Scientist: The target is a phage tail protein from Salmonella enterica, with this sequence: SPLTCTPALLNLLAYDRDISRFDGEPLELFRRRVAYAFVNARDAGSVEGFISIFERLGIGYVELLERQPGIDWDVIQVRVTDSQIATNTQLMIQIIRQYGRTCRRYQFEVITSEQ
The starting antibody Fv, VH and VL, each chain numbered sequentially from its first residue: VH: EVQLQQSGPELVRPGASMKISCKASGYTITDYNMNWVKQSHGKNLEWIGLIYTFNGNTSYNQKFKGKATLTVDKSSSTAYMELLSLTSEDSAVYYCARTNYDKGSFRAMDYWGQGTTLTVSS VL: QAVVTQESALTTSPGETVTLTCRSSTGAVTTGNYANWVQEKPDHLFTGLIGGTSNRFPGVPARFSGSLIGDKAALTITGAQTEDEAIYFCALAYGPLRVFGGGTKLTVL

Co-folded model of the target and the binder:
């Protein structure tokens, strides 16, 4: 299991699954990304599944907004809180890069949330 | 076999605090997030919030902010909910419920604990 | 605040098909509400049946199916059995918030 295996095997599985560890990524998160690579890829085929990837990887709830006033038709906004983006920017970029729709551009819409 | 075992029933005085435990077995607790739910008058269910068990992040129903605090102890495979400043309106049965992530199920609750009855009496 | 409404009670017979519904006060229920169906049997025994509108959880009998019908989420039991007598709750997501319906008591006679 990628969640518990040796670092050597983990790196091999990550390479096989096209997962690269980004600078500063906690090991536990990297293991989770490798472990769930197939489920995330399967879920990427729908709006609901794509939103689930953010939840599964611990970012929380995000919203996808299409065809918003003043925004080009091919731009999808990912609505996030300031705390979500402050702690998850690289992870979000990786999710979009690996699982986002072809022929679409993504941008973050940041809203303030109080905890 | 997946099981969520909650702590037993509690009788407490108004103004007290109390902590309910939810021990997960049959799976690794950090693989699935944990919801908490209140059942009032044996009928009405209210979602209290959710804890992301692998990193400790939380998401609360605004109604329960300041009332409930969710935590997890990975080493004991146990999730906790602490309820503060108890009143008679907090008397209810409380459940933990595991999130199912499959196919965009998004915070869906598949396995539930047996419930913890809390009675707040003066 | 959103209110989720379910039938209070329904009666069916073994072998019949019965459909329970789940209505949102804010408008039509869509896949973005991620309907979740849960069964409560006596002594507070809760079991999840369906998430994400239609995704049956492992181990849940195939006679249970979830869908959107008109403006509502629906749980259909095709060929009801006596053991299906229970209270059924739906929960709808509104962004990060979950709201439960009042539950439907299903009687199988």
């Amino acid at each position: 299991s990628p969640l518990t295996c040796t670092p050597a095997l983990l790196n091999l599985l990550a390479y096989d699954r096209d997962i690269s560890r980004f600078d500063g990524e906690p090991l536990e998160l990297f293991r989770r990304r490798v472990a769930y690579a197939f489920v995330n890829a399967r879920d990427a085929g729908s709006v609901e599944g794509f939103i689930s990837i953010f939840e599964r990887l611990g970012i929380g709830y995000v919203e996808l907004l299409e065809r918003q006033p003043g925004i080009d038709w091919d731009v999808i906004q990912v609505r996030v809180t300031d705390s979500q983006i402050a702690t998850n920017t690289q992870l979000m970029i990786q999710i979009i890069r690996q699982y986002g729709r072809t022929c679409r551009r993504y941008q973050f819409e940041v809203i303030t949330s109080e905890q | 076999e997946v099981q969520l075992q909650q702590s037993g029933p509690e009788l407490v005085r108004p103004g007290a605090s109390m902590k309910i435990s939810c021990k997960a077995s049959g799976y690794t607790i950090t693989d699935y997030n944990m919801n908490w739910v209140k059942q009032s008058h044996g009928k009405n269910l209210e979602w209290i919030g959710l804890i992301y068990t692998f990193n400790g992040n939380t998401s609360y129903n605004q109604k329960f902010k300041g009332k409930a605090t969710l935590t997890v102890d990975k080493s004991s495979s146990t999730a906790y909910m602490e309820l503060l400043s108890l009143t008679s309106e907090d008397s209810a049965v409380y459940y933990c419920a595991r999130t199912n992530y499959d196919k965009g199920s998004f915070r869906a609750m598949d396995y539930w604990g047996q419930g913890t009855t809390l009675t707040v009496s003066s | 605040q959103a209110v989720v409404t379910q039938e209070s009670a329904l009666t069916t017979s073994p072998g019949e098909t019965v459909t329970l519904t789940c209505r949102s006060s804010t408008g039509a229920v869509t896949t973005g509400n991620y309907a979740n169906w849960v069964q409560e049997k006596p002594d507070h025994l809760f079991t999840g049946l369906i998430g994400g509108t239609s995704n049956r959880f492992p181990g849940v009998p195939a006679r249970f199916s979830g869908s959107l019908i008109g403006d509502k989420a629906a749980l259909t039991i095709t060929g009801a059995q006596t053991e299906d007598e229970a209270i059924y709750f739906c929960a709808l997501a509104y962004g990060p918030l979950r709201v439960f319906g009042g539950g439907t008591k299903l009687t199988v006679l």
All structures and binding effects discussed here come from structure-based prediction; none has been measured.

Scientist: The first design carries VH N55->T/VL G32->S. N55 sits in CDR-H2 and G32 in CDR-L1. What do they touch beforehand?

Colleague: That can't be said, because the starting Fv has no reliable predicted placement on the target. With both substitutions the design ranks higher, so both are carried forward. The T55 side chain now hydrogen-bonds to the backbone of the target's G58 and rests against that residue, while S32 only grazes the target's E48. T55 makes the clearer contacts, but the two arrive together, so the credit stays shared.

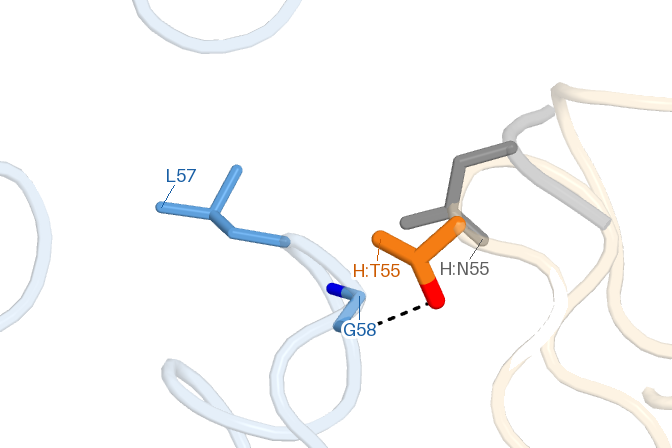
Close-up of VH N55->T, with the old side chain in gray, the new one in orange and the target's L57 and G58 in blue. In every panel, a dashed line is a polar contact in that particular model; the discussion ignores those that don't recur across predictions.

Scientist: Next is VH Y101->N/VL Y34->R, in CDR-H3 and CDR-L1. In the working design, Y101 lightly touches the target's E55, and Y34 lightly touches its E48.

Colleague: The pair is predicted to be harmless, with no real change in rank, and the working design stays as it is. N101 makes slight contact with the target's Y36 and R56. R34 forms a salt bridge with E48, as opposite charges allow, yet no predicted gain follows. The contacts don't explain why.

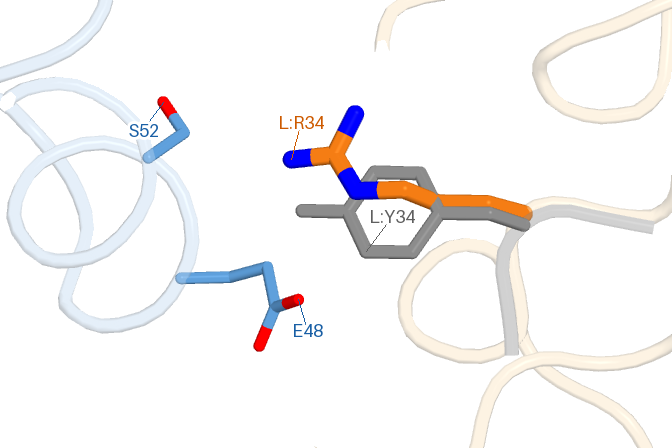
Close-up of VL Y34->R, with the target's E48 and S52 drawn.

Scientist: Now VH F54->I alone, in CDR-H2. F54 packs against the target's E28, L29 and R32.

Colleague: This one comes out level in the prediction, so F54 stays. I54 packs against the same three residues, probably because isoleucine, though smaller and not aromatic, is still nonpolar. Elsewhere, VH Y101 now packs on the target's Y36 and R56, and VL R98 forms a salt bridge with its E55. Even so, the ranking hardly moves.

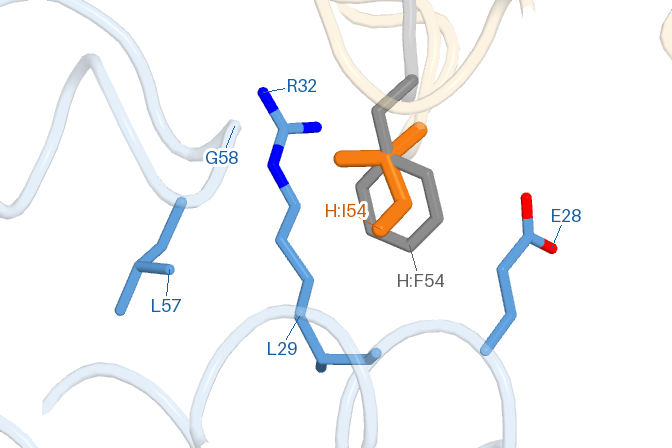
Close-up of VH F54->I, with the target's E28, L29, R32, L57 and G58 drawn.

Scientist: The next design has VH F106->H/VH R107->N, neighbors in CDR-H3. F106 packs on the target's S52 and E55, and R107 forms a salt bridge with E55.

Colleague: Together they are predicted to be very harmful, and neither is kept. The prediction no longer settles on a way for the Fv to bind, so there are no new contacts to describe. Asparagine has no charge to pair with E55, and histidine is more polar than phenylalanine. Either loss could matter, and this design can't separate them.

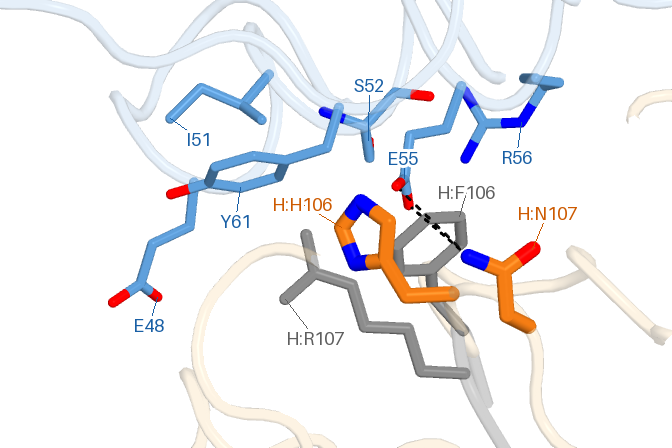
Close-up of VH F106->H and R107->N, with the target's E48, I51, S52, E55, R56 and Y61 drawn.

Scientist: Then VH R107->Q by itself, with F106 intact. The residue being replaced is the one paired with the target's E55.

Colleague: It ranks far lower, and R107 stays. Again no dependable placement emerges. Glutamine is polar but uncharged, so the likely reason is the lost salt bridge with E55. This substitution alone is enough to undo the predicted binding, though F106's share in the previous design remains open.

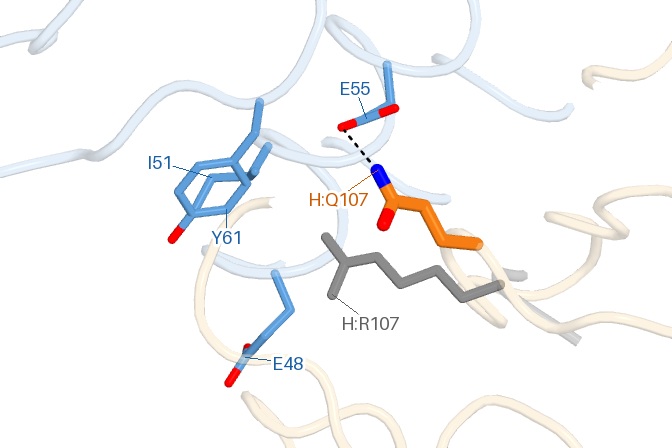
Close-up of VH R107->Q, with the target's E48, I51, E55 and Y61 drawn.

Scientist: VH F54->Y/VL S32->A comes next. F54 still packs on the target's E28, L29 and R32, and S32 still grazes E48.

Colleague: A large predicted loss, so the working design keeps F54 and S32. No trustworthy pose remains. Tyrosine adds a polar hydroxyl where phenylalanine and isoleucine are both nonpolar, which may be the trouble, but alanine also removes the serine hydroxyl near E48. The blame can't be assigned.

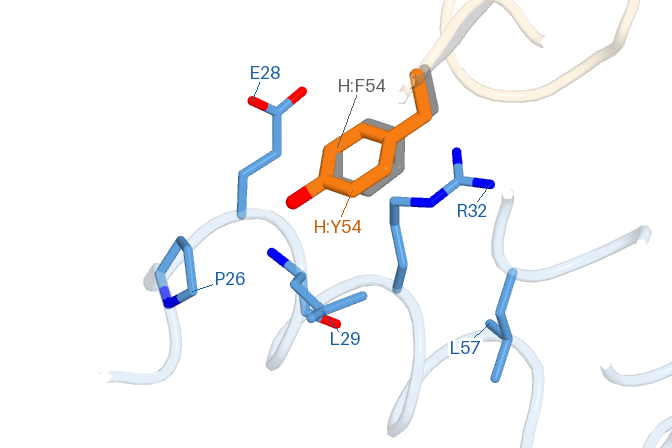
Close-up of VH F54->Y, with the target's P26, E28, L29, R32 and L57 drawn.

Scientist: What about VL G95->E, in CDR-L3? The glycine makes only slight contact with the target's Y61.

Colleague: Despite that modest contact, the design falls far behind in the prediction, and G95 stays. The Fv loses its predicted placement. Glycine has no side chain, while glutamate brings both bulk and negative charge. Either could be at fault.

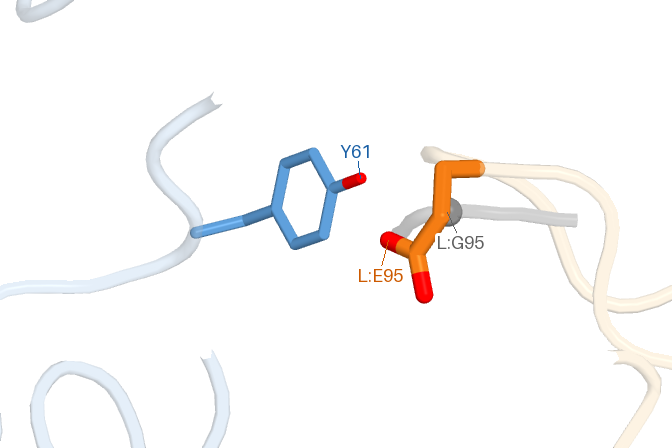
Close-up of VL G95->E, the variant laid onto the earlier design's pose, with the target's Y61 drawn.

Scientist: Back to CDR-H2 with VH T55->Q. T55 is the residue whose side chain hydrogen-bonds to the backbone of the target's G58.

Colleague: The substitution is predicted to be very harmful, and T55 stays. No clear binding arrangement survives. Glutamine can also form hydrogen bonds, so polarity alone doesn't account for the drop. Its greater length is the likelier problem beside G58.

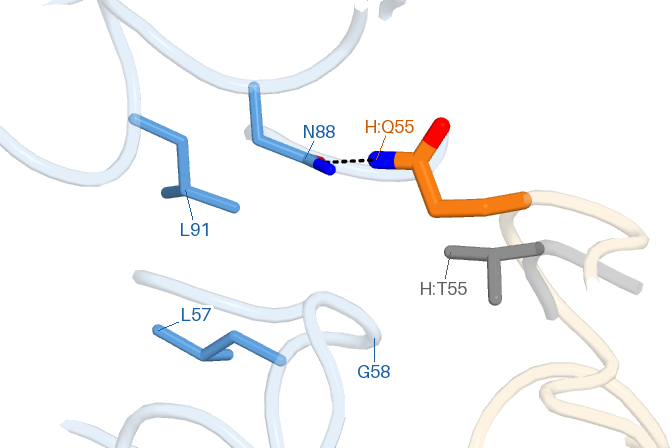
Close-up of VH T55->Q, with the target's L57, G58, N88 and L91 drawn.

Scientist: VL G95->R puts the opposite charge at the CDR-L3 glycine, which still lightly touches the target's Y61.

Colleague: It also ranks far lower, with no pose to rely on, and is not kept. Since negative glutamate and positive arginine both fail here, the sign of the charge is a poor explanation. The bulk of a long side chain fits both results better.

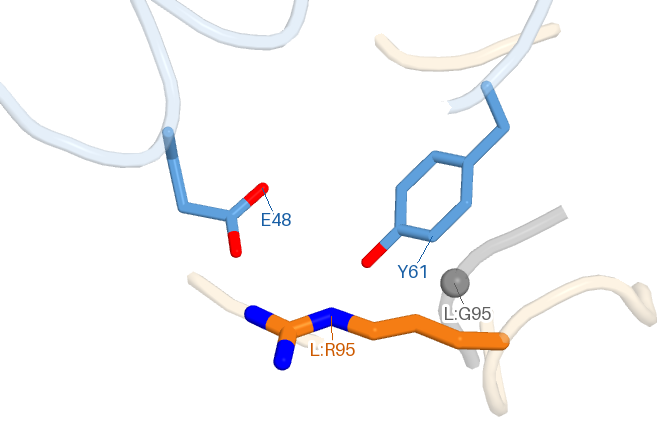
Close-up of VL G95->R, the variant laid onto the earlier design's pose, with the target's E48 and Y61 drawn.

Scientist: The next pair is VH Y101->K/VL G95->D. Y101 lightly touches the target's E55, and G95 its Y61.

Colleague: The prediction puts this pair far behind, and the working design is unchanged. Once more, no convincing placement is found. Aspartate is shorter than glutamate but still adds a charged side chain where glycine has none, so G95->D may be enough to cause the loss. That leaves the effect of K101 unknown.

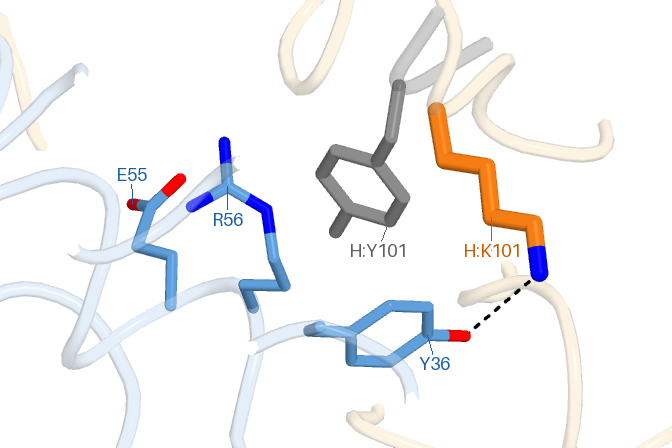
Close-up of VH Y101->K, with the target's Y36, E55 and R56 drawn.

Scientist: Then VH Y101->L alone, at the same CDR-H3 position, again replacing the light contact with E55.

Colleague: This one is predicted to be helpful, and L101 joins the working design. It packs on the target's Y36 and R56, and its backbone hydrogen-bonds to R56. A nonpolar side chain probably suits packing against the ring of Y36 and the carbon chain of R56.

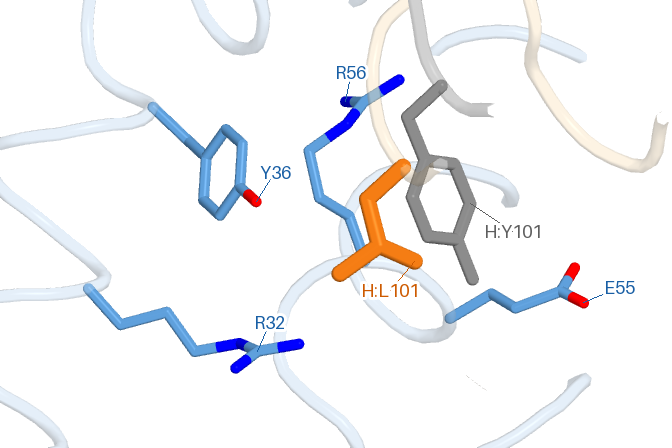
Close-up of VH Y101->L, with the target's R32, Y36, E55 and R56 drawn.

Scientist: On top of L101 comes VH F106->V/VL G95->V. F106 packs on the target's S52 and E55, and G95 lightly touches Y61.

Colleague: Another large predicted loss; both original residues stay. The predicted placement is gone. Valine is nonpolar like phenylalanine but much smaller, so it may fill less space at 106. At 95 it adds an uncharged side chain to a glycine position. The two effects can't be told apart.

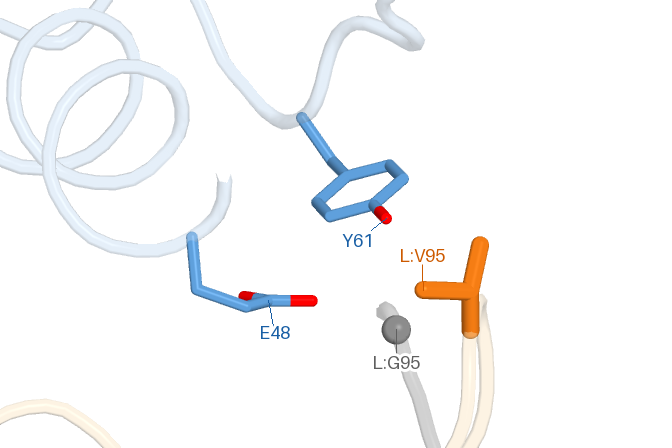
Close-up of VL G95->V, the variant laid onto the earlier design's pose, with the target's E48 and Y61 drawn.

Scientist: VH F54->I returns, this time with L101 in place. F54 packs on the target's E28, L29 and R32, as before.

Colleague: Now it ranks far higher, and I54 is carried forward. It packs on the same three residues, so its own contacts don't explain the gain. The differences lie in CDR-H3: L101 also packs on R32, D102 hydrogen-bonds to Y36, and F106 reaches R56. The same substitution is neutral with Y101, which suggests that its value depends on its surroundings.

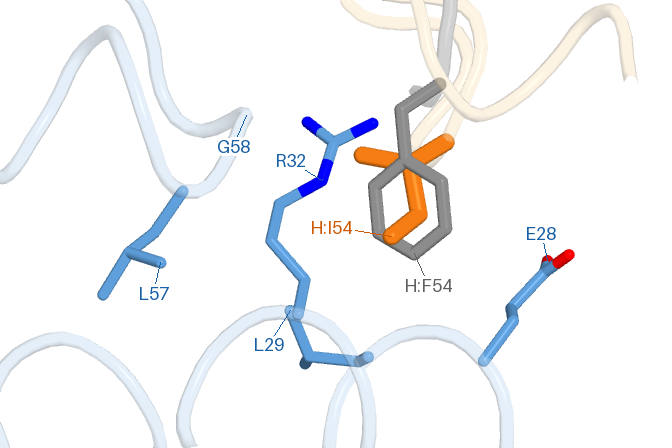
Close-up of VH F54->I in the design carrying L101, with the target's E28, L29, R32, L57 and G58 drawn.

Scientist: Next is VH L101->D. L101 packs on the target's R32, Y36 and R56, and its backbone hydrogen-bonds to R56.

Colleague: The design drops far behind in the prediction, and L101 stays. D101 only brushes Y36 and R56, and forms no salt bridge despite the arginines nearby. VH D31 gains a backbone hydrogen bond to R32, but F106 loses its packing on S52 and R56, and VL R98 loses its salt bridge with E55. The likely reason is that a small, charged side chain can't replace leucine's nonpolar packing.

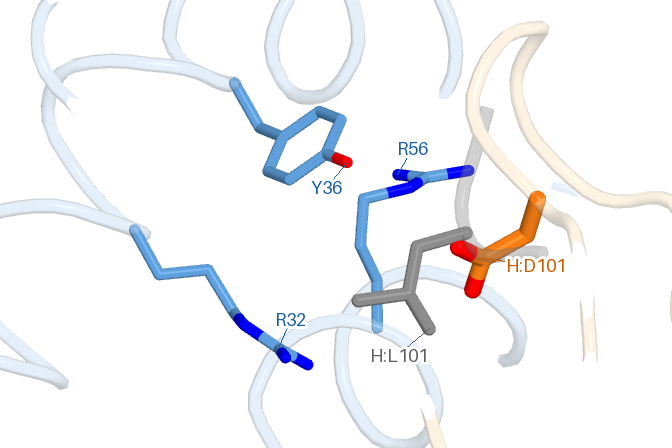
Close-up of VH L101->D, with the target's R32, Y36 and R56 drawn.

Scientist: VH Y52->R/VL R98->Q involves CDR-H2 and CDR-L3. Y52 hydrogen-bonds to the target's E55 and packs on E55, G58 and G60; R98 forms a salt bridge with E55.

Colleague: The pair is predicted to be very harmful, so Y52 and R98 stay. R52 keeps the packing and gains a salt bridge with E55, but Q98 has no lasting contact with the target. R107 also loses its salt bridge with E55, D102 its hydrogen bond to Y36, and F106 its packing on R56. One new charge pair probably doesn't make up for two lost ones, though the share of each substitution is unresolved.

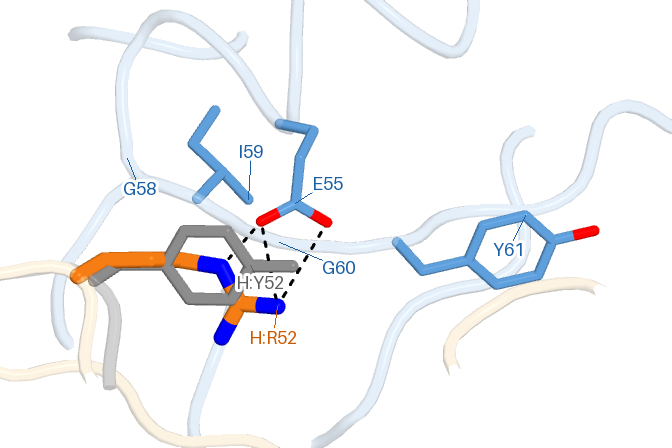
Close-up of VH Y52->R, with the target's E55, G58, I59, G60 and Y61 drawn.

Scientist: And VH K103->V/VL S32->G? K103, in CDR-H3, packs on the target's V39 and forms a salt bridge with D43. S32 now hydrogen-bonds to E48.

Colleague: It ranks lower, a plain loss rather than a collapse, and neither substitution is kept. V103 packs on V39 and R42 but can't pair with D43. G32 barely meets E48, and VL Y34 loses its hydrogen bond there too. Both changes remove polar or charged partners from acidic target residues, which probably hurts, but their shares can't be separated.

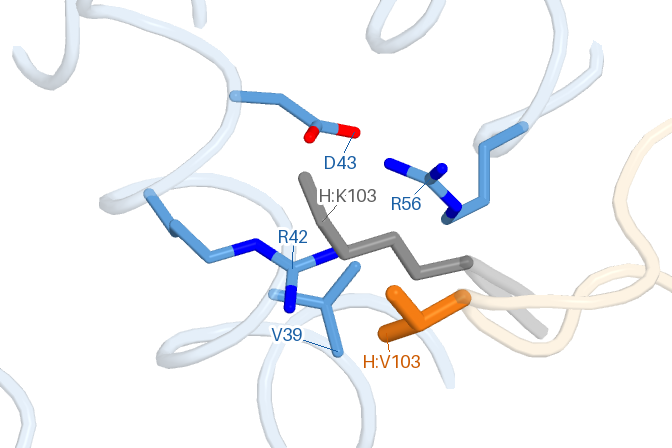
Close-up of VH K103->V, with the target's V39, R42, D43 and R56 drawn.

Scientist: So which design is the overall best?

Colleague: The working design with VH N55->T, F54->I and Y101->L, and VL G32->S. It ranks far higher than the start, and its predicted interface is confident. Its sequence: VH: EVQLQQSGPELVRPGASMKISCKASGYTITDYNMNWVKQSHGKNLEWIGLIYTITGNTSYNQKFKGKATLTVDKSSSTAYMELLSLTSEDSAVYYCARTNLDKGSFRAMDYWGQGTTLTVSS VL: QAVVTQESALTTSPGETVTLTCRSSTGAVTTSNYANWVQEKPDHLFTGLIGGTSNRFPGVPARFSGSLIGDKAALTITGAQTEDEAIYFCALAYGPLRVFGGGTKLTVL

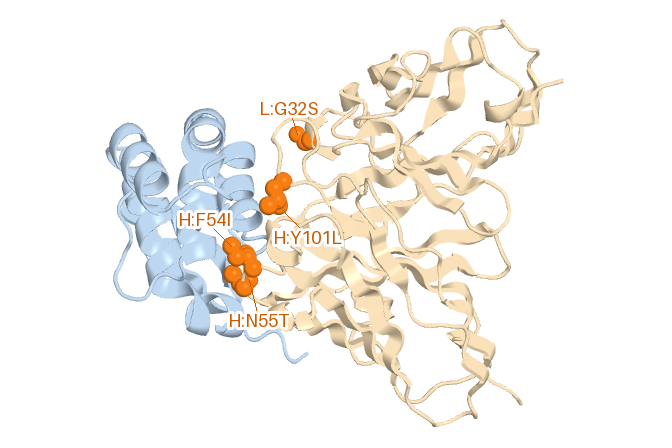
The whole final complex, with the target in pale blue, the binder in pale orange and the side chains that differ from the start as orange spheres.

Scientist: What does this target want from a binder?

Colleague: The predictions favor a VH-led interface with nonpolar side chains at two positions. I54 covers the target's E28, L29 and R32, and L101 packs on R32, Y36 and R56. Aspartate at 101 is clearly disfavored. Tyrosine at 54 also looks poor, though it is only seen alongside S32->A.

The target's E55 calls for positive charge. R107 looks essential, since glutamine alone undoes the predicted binding. R98 pairs with E55 as well, and Y52 hydrogen-bonds to it, but those two are only tested together. F106 packs nearby, and its replacements fail only in company, so the case for a large aromatic there is suggestive.

Near the target's G58, a compact hydrogen-bonding residue such as T55 is favored over the longer glutamine. VL G95, close to Y61, is best left as glycine: glutamate and arginine each fail alone. At the edges, K103 opposite D43 and S32 opposite E48 appear worth keeping, with the doubt that they are only removed together.

The broader lesson is to match charge with charge and nonpolar with nonpolar, keep tight spots small, and retest a neutral substitution when its neighbors change.